# Reshaping an antibody against a bacterial cold shock domain

The starting design was an antibody Fv set against a bacterial cold shock domain-containing protein.

Target: MATGTIKKLVGDRGFGFIQTEDGSDIFFHRSQVEGDAFDTLREGQTVSYEKGTDPRRGKPQAEKVSPA

Starting design: VH: QVQLQQSGPELVKPGASVKMSCKASGYTFTRFNIGWVKQRTGQGLEWIGEILLKSDKTYYNEKFKDKATLTADKSSNTAYMQLSSLTSEDSAVYFCARSNIRLDYALDYWGQGTTVTVSS VL: DIELTQSPASLSASVGETVTITCRASGNIGDFLAWYQQKQGKSPQLLVYKASNLADGVPSRFSGSGSGTQYSLKINSLQPEDFGSYYCQHGDYEALSTFGGGTKLEIK

Predicted structure:
């Protein structure tokens, strides 16, 4: 379980990026936001998440994203 | 209550252009996207492209990039598709459909279709 | 680009039978898969989204399943109104949308 800050939301495409505590960015899709709550998120908001891998692309993604 | 009403059938000559409309009602137009789908008689469905109504960005199937142009008028809740340089291969029914990112991009409501007939 | 291969291309079945239609993706699509029914002369209608969720108003005899690259639509206790064509469709936030080739279901 990690925390980070929402850096960017692309609402009409359904994804975003979280700036991690080490300064890097991690991608997330709206389906990875708990409680179907993607539309309530705001840029600059602190969230908790788990690091995972997008099976379609083999790349890192944030999972179980929720307000911290 | 969601409805997509498409413009009527078009009979056109090769080389011409046609522009068809898709008027949305029963929902907030800019909260969803509009996709366009081609179906030739007795054939399957082909995705043409999509217009993102919040950002005005457009995405096209590469096959249709030089054939179709997608636009919208937010004040009238209407999406448009123009087809250029028509040939007999463009004779088909063309559907507009609402693309719903909350349903993982499924096309949840469809217009009735616009029939385009290209004849020489 | 993701390609979707539906099988069978056509089938005939009797009222009351159970049928299964498959859709195979050329790469992992992460359950970003929908199913549509198109009755002859009509617009397509959404049946299933997110691989397994029924759209509003769709009878419970329809079900979607699968994951990764292999997906299925099952119709239990086939009814006369179920004849027509069925299409799978994939779209996501990076990929362009695409349809499978379709399955024509004819009732004996």
């Amino acid at each position: 379980m990690a925390t980070g800050t929402i850096k960017k939301l692309v609402g009409d495409r359904g994804f975003g990026f979280i700036q991690t505590e080490d300064g890097s960015d991690i991608f997330f899709h709206r389906s990875q936001v708990e409680g179907d709550a993607f539309d309530t998120l705001r840029e600059g908001q602190t969230v908790s998440y788990e690091k995972g891998t997008d099976p379609r692309r083999g790349k890192p993604q944030a999972e179980k994203v929720s307000p911290a | 209550q969601v409805q997509l009403q498409q413009s009527g059938p078009e009979l056109v000559k090769p080389g011409a252009s046609v522009k068809m409309s898709c008027k949305a009602s029963g929902y907030t137009f800019t909260r969803f996207n509009i996709g366009w789908v081609k179906q030739r008689t007795g054939q399957g469905l082909e995705w043409i492209g999509e217009i993102l109504l919040k950002s005005d960005k457009t995405y096209y199937n590469e096959k249709f990039k030089d054939k179709a142009t997608l636009t919208a008028d937010k004040s009238s809740n209407t999406a448009y598709m123009q087809l250029s340089s028509l040939t007999s291969e463009d004779s088909a029914v063309y559907f507009c459909a609402r693309s719903n990112i909350r349903l993982d991009y499924a096309l949840d409501y469809w217009g009735q279709g616009t029939t385009v007939t290209v004849s020489s | 680009d993701i390609e979707l291969t539906q099988s069978p291309a056509s089938l005939s079945a009797s009222v009351g039978e159970t049928v299964t239609i498959t859709c195979r993706a050329s790469g992992n699509i992460g359950d970003f898969l929908a199913w549509y029914q198109q009755k002859q002369g009509k617009s397509p209608q959404l049946l299933v989204y997110k691989a397994s969720n029924l759209a509003d108003g769709v009878p419970s005899r329809f079900s979607g399943s699968g994951s990764g690259t292999q997906y299925s639509l099952k119709i239990n206790s086939l009814q006369p109104e179920d004849f027509g064509s069925y299409y799978c469709q994939h779209g996501d936030y990076e990929a362009l949308s695409t349809f499978g080739g379709g399955t024509k279901l004819e009732i004996k």

Antibody residues are marked HC (heavy chain) or LC (light chain) and numbered sequentially along each chain; unmarked residues belong to the target. All structures were computed, and each effect comes from comparing modelled interfaces, not from measurement.

The heavy chain gathered around a target loop, with HC Asn33, Leu52, Ser55 and Ile101 meeting Asp12, and HC Leu52 and Tyr59 meeting Arg13. HC Tyr105 bridged Arg13 and His29, while HC Arg102 formed a salt bridge with Asp39 despite lying near Arg30. The light chain covered the strand residues Phe15, Phe27 and His29 and a second loop carrying Pro55, Arg56 and Arg57.

Each step modified the working design, meaning the best one so far.

## 1. HC R31K

HC Arg31, in CDR-H1, had no steady contact with the target. Replacing it with lysine left predicted binding essentially unchanged. The lysine made no lasting contact either, and although LC Glu94 stopped packing against Arg57, that seemed to matter little. The replacement was not kept.

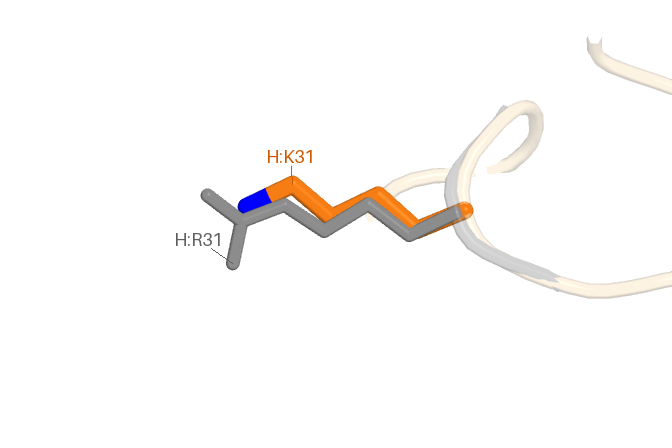
HC R31K, with no target residue near enough to draw; close-ups show the old side chain in gray, the new one in orange and target residues in blue. Here and below, any dashes link polar atoms that lie close in one sampled model; the text follows the consensus of the predictions, so the two can differ.

## 2. HC S99L / LC G30A

HC Ser99, in CDR-H3, did not engage the target, and LC Gly30, in CDR-L1, only grazed Arg56. With both replaced, predicted affinity rose, and this became the working design.

LC Ala30 now rested against Arg56, while HC Leu99 stayed out of contact. The added methyl group may have improved the fit, or the leucine may have supported its own loop, but their contributions could not be separated.

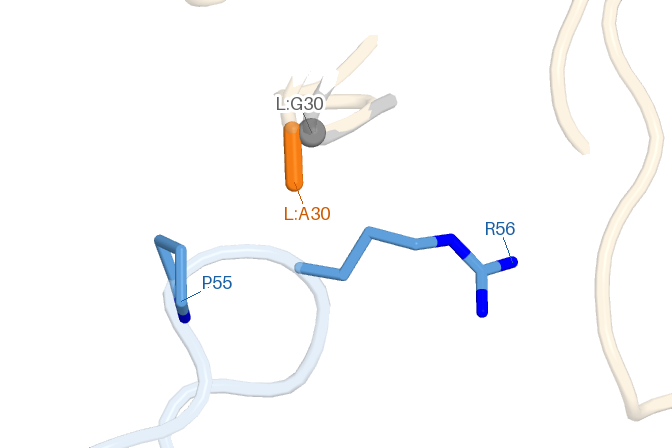
LC G30A beside target Pro55 and Arg56.

## 3. LC N53K

LC Asn53 sat in CDR-L2, with no consistent target contact. The lysine variant was predicted to bind about as well as before. Its longer, charged side chain found no partner, which probably explains the indifference, and the asparagine stayed.

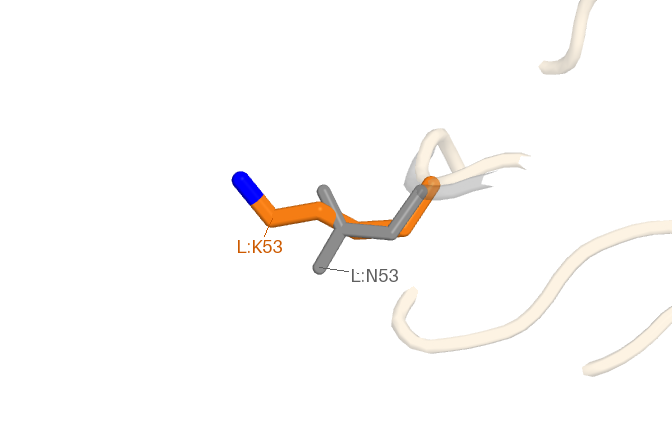
LC N53K, with no target residue within drawing range.

## 4. HC Y105D

HC Tyr105, in CDR-H3, hydrogen-bonded to His29 and the backbone of Arg13. With aspartate there, the design was far less likely to bind, by the model, and no reliable pose emerged. Aspartate can accept hydrogen bonds, but probably lacked the reach and bulk to link these two parts of the target. Tyrosine was retained.

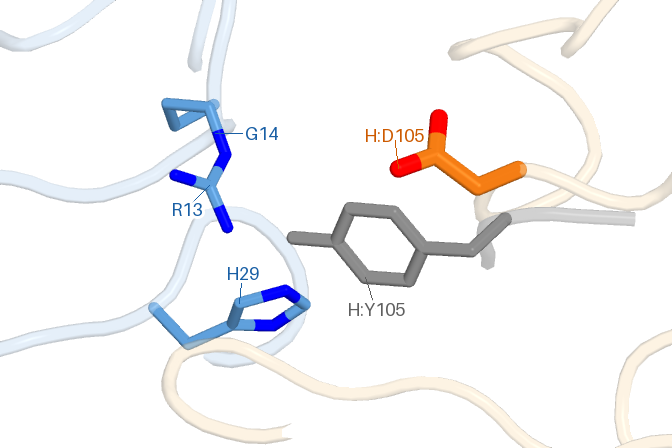
HC Y105D, laid onto the earlier design's pose, with target Arg13, Gly14 and His29.

## 5. LC F32L

LC Phe32, in CDR-L1, lay against His29. Changing it to leucine lowered predicted affinity, so it was left as it was.

The leucine held no steady contact, suggesting that a branched side chain could not stand in for a flat ring against the histidine. Elsewhere, Arg13 gained a salt bridge with HC Glu50 but lost its hydrogen bond and packing with HC Tyr59.

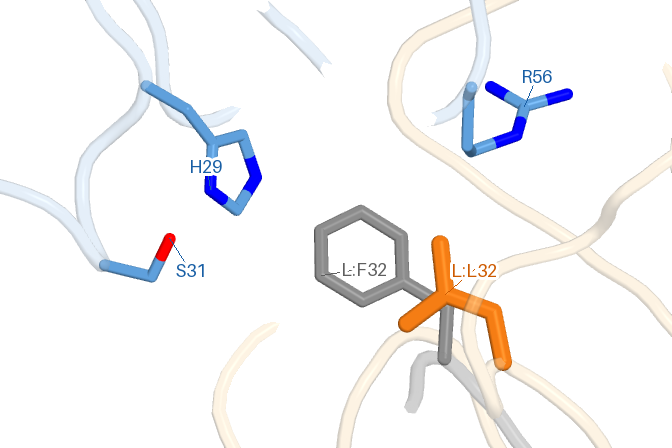
LC F32L near target His29, Ser31 and Arg56.

## 6. HC K54H / LC E94Y

HC Lys54, in CDR-H2, brushed Asp12, while LC Glu94, in CDR-L3, packed against Arg57 and formed a salt bridge with it. Predicted binding was reduced for the pair, and neither was carried forward.

HC His54 still only skimmed Asp12. LC Tyr94 kept the packing but could not supply the salt bridge, and HC Tyr59 lost its hold on Arg13. Losing the charge pair was a plausible cause, though neither replacement was tested alone.

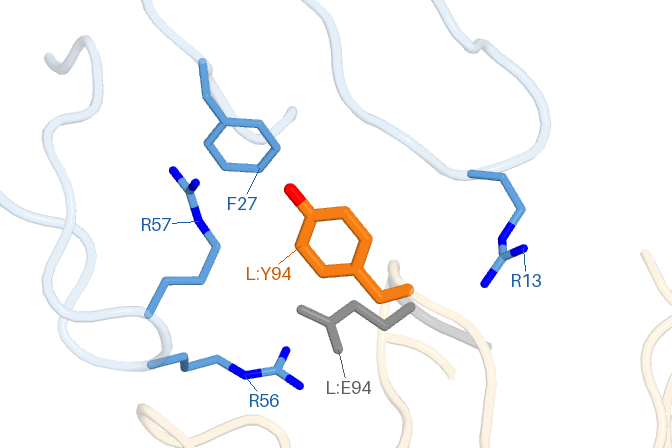
LC E94Y with target Arg13, Phe27, Arg56 and Arg57.

## 7. LC Y93N

LC Tyr93, in CDR-L3, packed against Phe15, Phe27, His29 and Arg57. It also hydrogen-bonded to Asp54 and Arg57 and, through its backbone, to Arg13. The asparagine variant was predicted to bind more tightly and became the working design.

LC Asn93 preserved the backbone bond and the packing on Phe15 and His29. It gave up the rest but gained a hydrogen bond to Arg56, against which LC Asp92 no longer packed. A compact amide may have suited this spot better than a large ring, even while touching less.

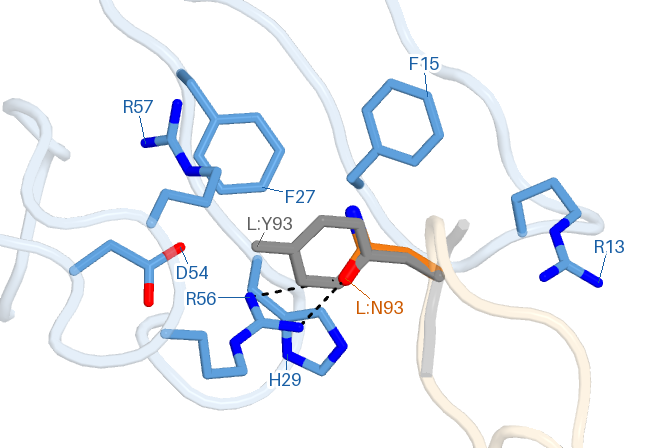
LC Y93N among target Arg13, Phe15, Phe27, His29, Asp54, Arg56 and Arg57.

## 8. LC F32Y

LC Phe32 now packed against both His29 and Arg56. Adding a hydroxyl to make tyrosine caused predicted affinity to fall sharply, and the replacement was dropped.

The contacts did not explain this. The ring kept its packing, hydrogen bonds to His29 and Ser31 appeared, and LC Glu94 regained a salt bridge with Arg57. One possibility is that the hydroxyl was costly to accommodate in a snug site.

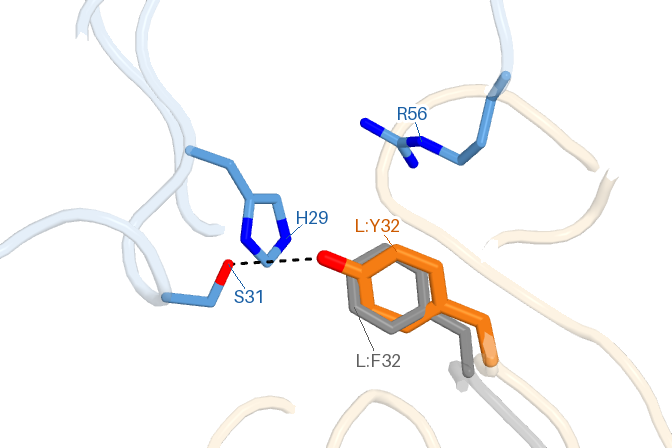
LC F32Y with target His29, Ser31 and Arg56.

## 9. LC F32K

The same ring, lying against His29 and Arg56, was next exchanged for lysine. Predicted binding was greatly reduced, and the model could not place the antibody with confidence. Lysine removed the aromatic surface and would have brought positive charge near Arg56, both likely liabilities. Phenylalanine remained.

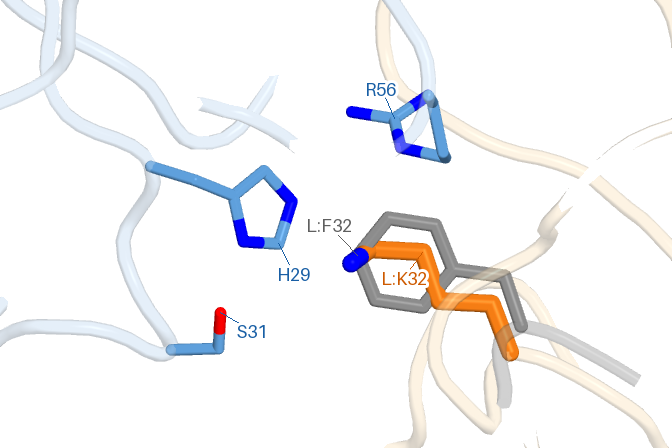
LC F32K alongside target His29, Ser31 and Arg56.

## 10. LC I29Q

LC Ile29, in CDR-L1, made only glancing contact with Arg56. Glutamine left the design much less likely to bind, by the model, with no dependable pose, and was discarded.

So light a contact hardly accounted for the loss. A hydrophobic residue here commonly points inward and anchors CDR-L1, so a polar one may have unsettled the loop carrying LC Ala30 and Phe32.

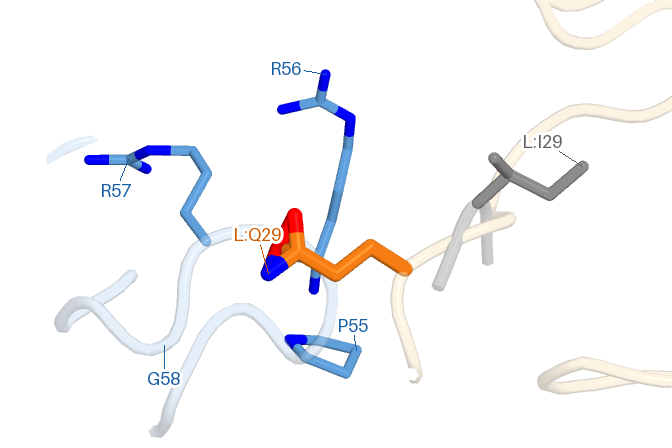
LC I29Q near target Pro55, Arg56, Arg57 and Gly58.

## 11. LC N28W

LC Asn28, also in CDR-L1, rested on Pro55. Predicted affinity was far lower with tryptophan, so asparagine was kept.

The indole touched both Pro55 and Arg56, leaving no lost contact to blame. Its bulk may have disturbed the way the two loops met.

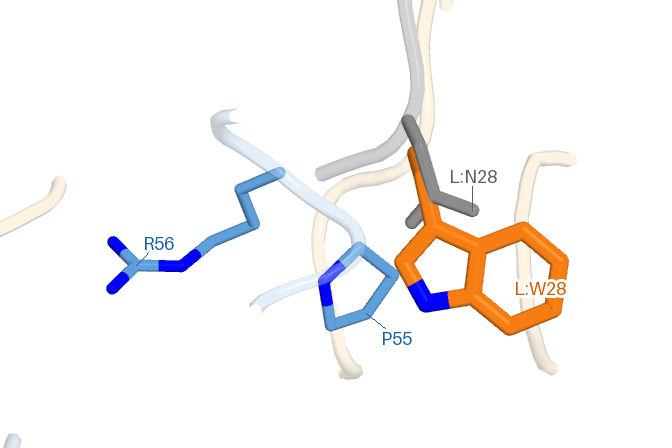
LC N28W beside target Pro55 and Arg56.

## 12. LC N93I

LC Asn93 packed on Phe15 and His29 and hydrogen-bonded to Arg56, with its backbone bonded to Arg13. The isoleucine variant was predicted to bind more weakly and was set aside.

Isoleucine kept the backbone bond and lay against Phe15 and Phe27, but lost His29 and Arg56. Extra hydrophobic contact apparently did not make up for the amide's interactions.

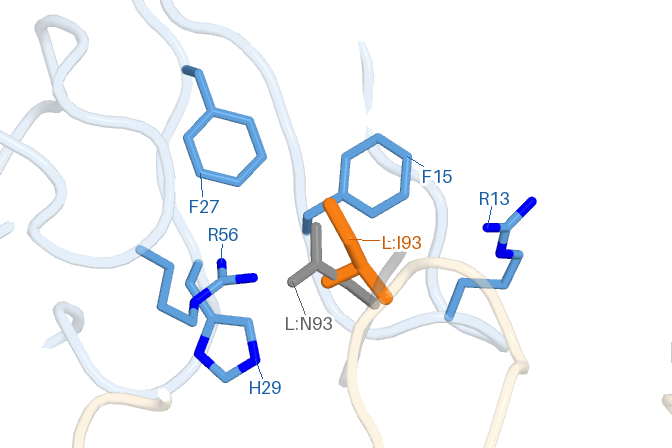
LC N93I with target Arg13, Phe15, Phe27, His29 and Arg56.

## 13. HC D104F

HC Asp104, in CDR-H3, had just a faint contact with His29. Phenylalanine improved predicted binding and entered the working design.

The ring settled against Ser31, in a short helical stretch of the target, while HC Ile101 stopped packing on Asp12. The gain may have come from trading a charge with no clear target partner for a surface able to pack.

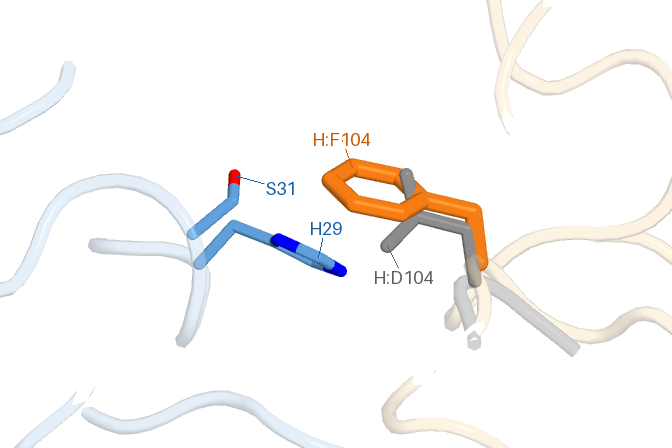
HC D104F near target His29 and Ser31.

## 14. LC N93R

LC Asn93, still touching Arg13, Phe15, His29 and Arg56, was changed to arginine. Predicted affinity fell steeply, and asparagine stayed.

The arginine kept the backbone bond and packed on Phe15, Phe27 and Arg57, but lost His29 and Arg56 and put its charge close to that of Arg57. Repulsion probably added to those losses. New contacts from HC Arg102 to Asp36, HC Phe104 to His29 and HC Tyr105 to Arg13 did not compensate.

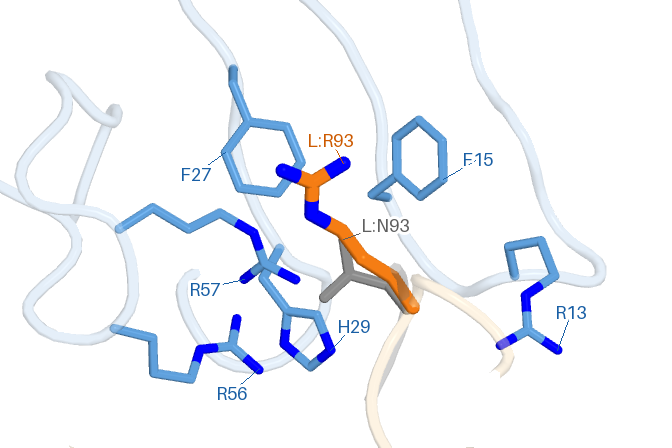
LC N93R among target Arg13, Phe15, Phe27, His29, Arg56 and Arg57.

## 15. HC Y105M

HC Tyr105, with its hydrogen bonds to His29 and the Arg13 backbone, was replaced by methionine. This variant was predicted to bind far more weakly, gave no trustworthy pose and was not kept. Methionine offered length without a hydroxyl, and aspartate had offered polarity without length, suggesting that the site needed tyrosine's combination of rigid reach and hydrogen bonding.

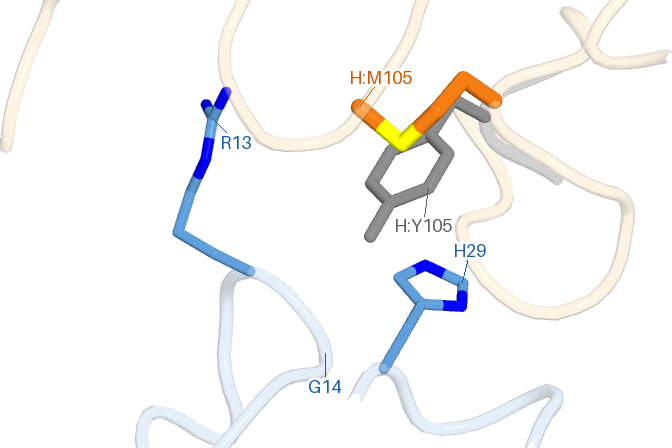
HC Y105M with target Arg13, Gly14 and His29.

## What this target wants

The best design came from step 13 and carried HC S99L/D104F and LC G30A/Y93N. Its predicted affinity was much higher than the starting design's, and its interface was modelled with confidence.

Final design: VH: QVQLQQSGPELVKPGASVKMSCKASGYTFTRFNIGWVKQRTGQGLEWIGEILLKSDKTYYNEKFKDKATLTADKSSNTAYMQLSSLTSEDSAVYFCARLNIRLFYALDYWGQGTTVTVSS VL: DIELTQSPASLSASVGETVTITCRASGNIADFLAWYQQKQGKSPQLLVYKASNLADGVPSRFSGSGSGTQYSLKINSLQPEDFGSYYCQHGDNEALSTFGGGTKLEIK

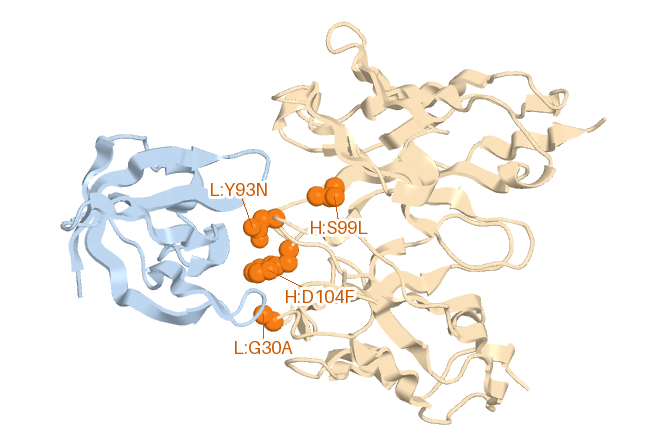
The whole final complex, with the target in pale blue, the antibody in pale orange and side chains that differ from the start as orange spheres.

The predictions favored a close fit around the target's Arg13, His29 and Arg56. That meant tyrosine at HC 105 to link Arg13 and His29, phenylalanine at LC 32 against His29 and Arg56, and a compact, neutral amide at LC 93 reaching Phe15, His29 and Arg56. They also favored phenylalanine over aspartate at HC 104, facing Ser31, and preserving the hydrophobic LC Ile29. LC Ala30 and HC Leu99 were supported only as a pair.

Around this core, HC Asn33, Leu52 and Ser55 held Asp12, and HC Tyr59 packed on Arg13. Salt bridges joined HC Glu50 to Arg13, HC Arg102 to Asp39 and LC Asp92 to Arg56. None of these antibody positions was varied, so their individual importance remained untested.

The predictions argued against positive charge at LC 32 or 93, near the target's arginine loop, as well as tryptophan at LC 28 and even an added hydroxyl at LC 32. They favored side chains of suitable size and polarity over those that simply made more contacts.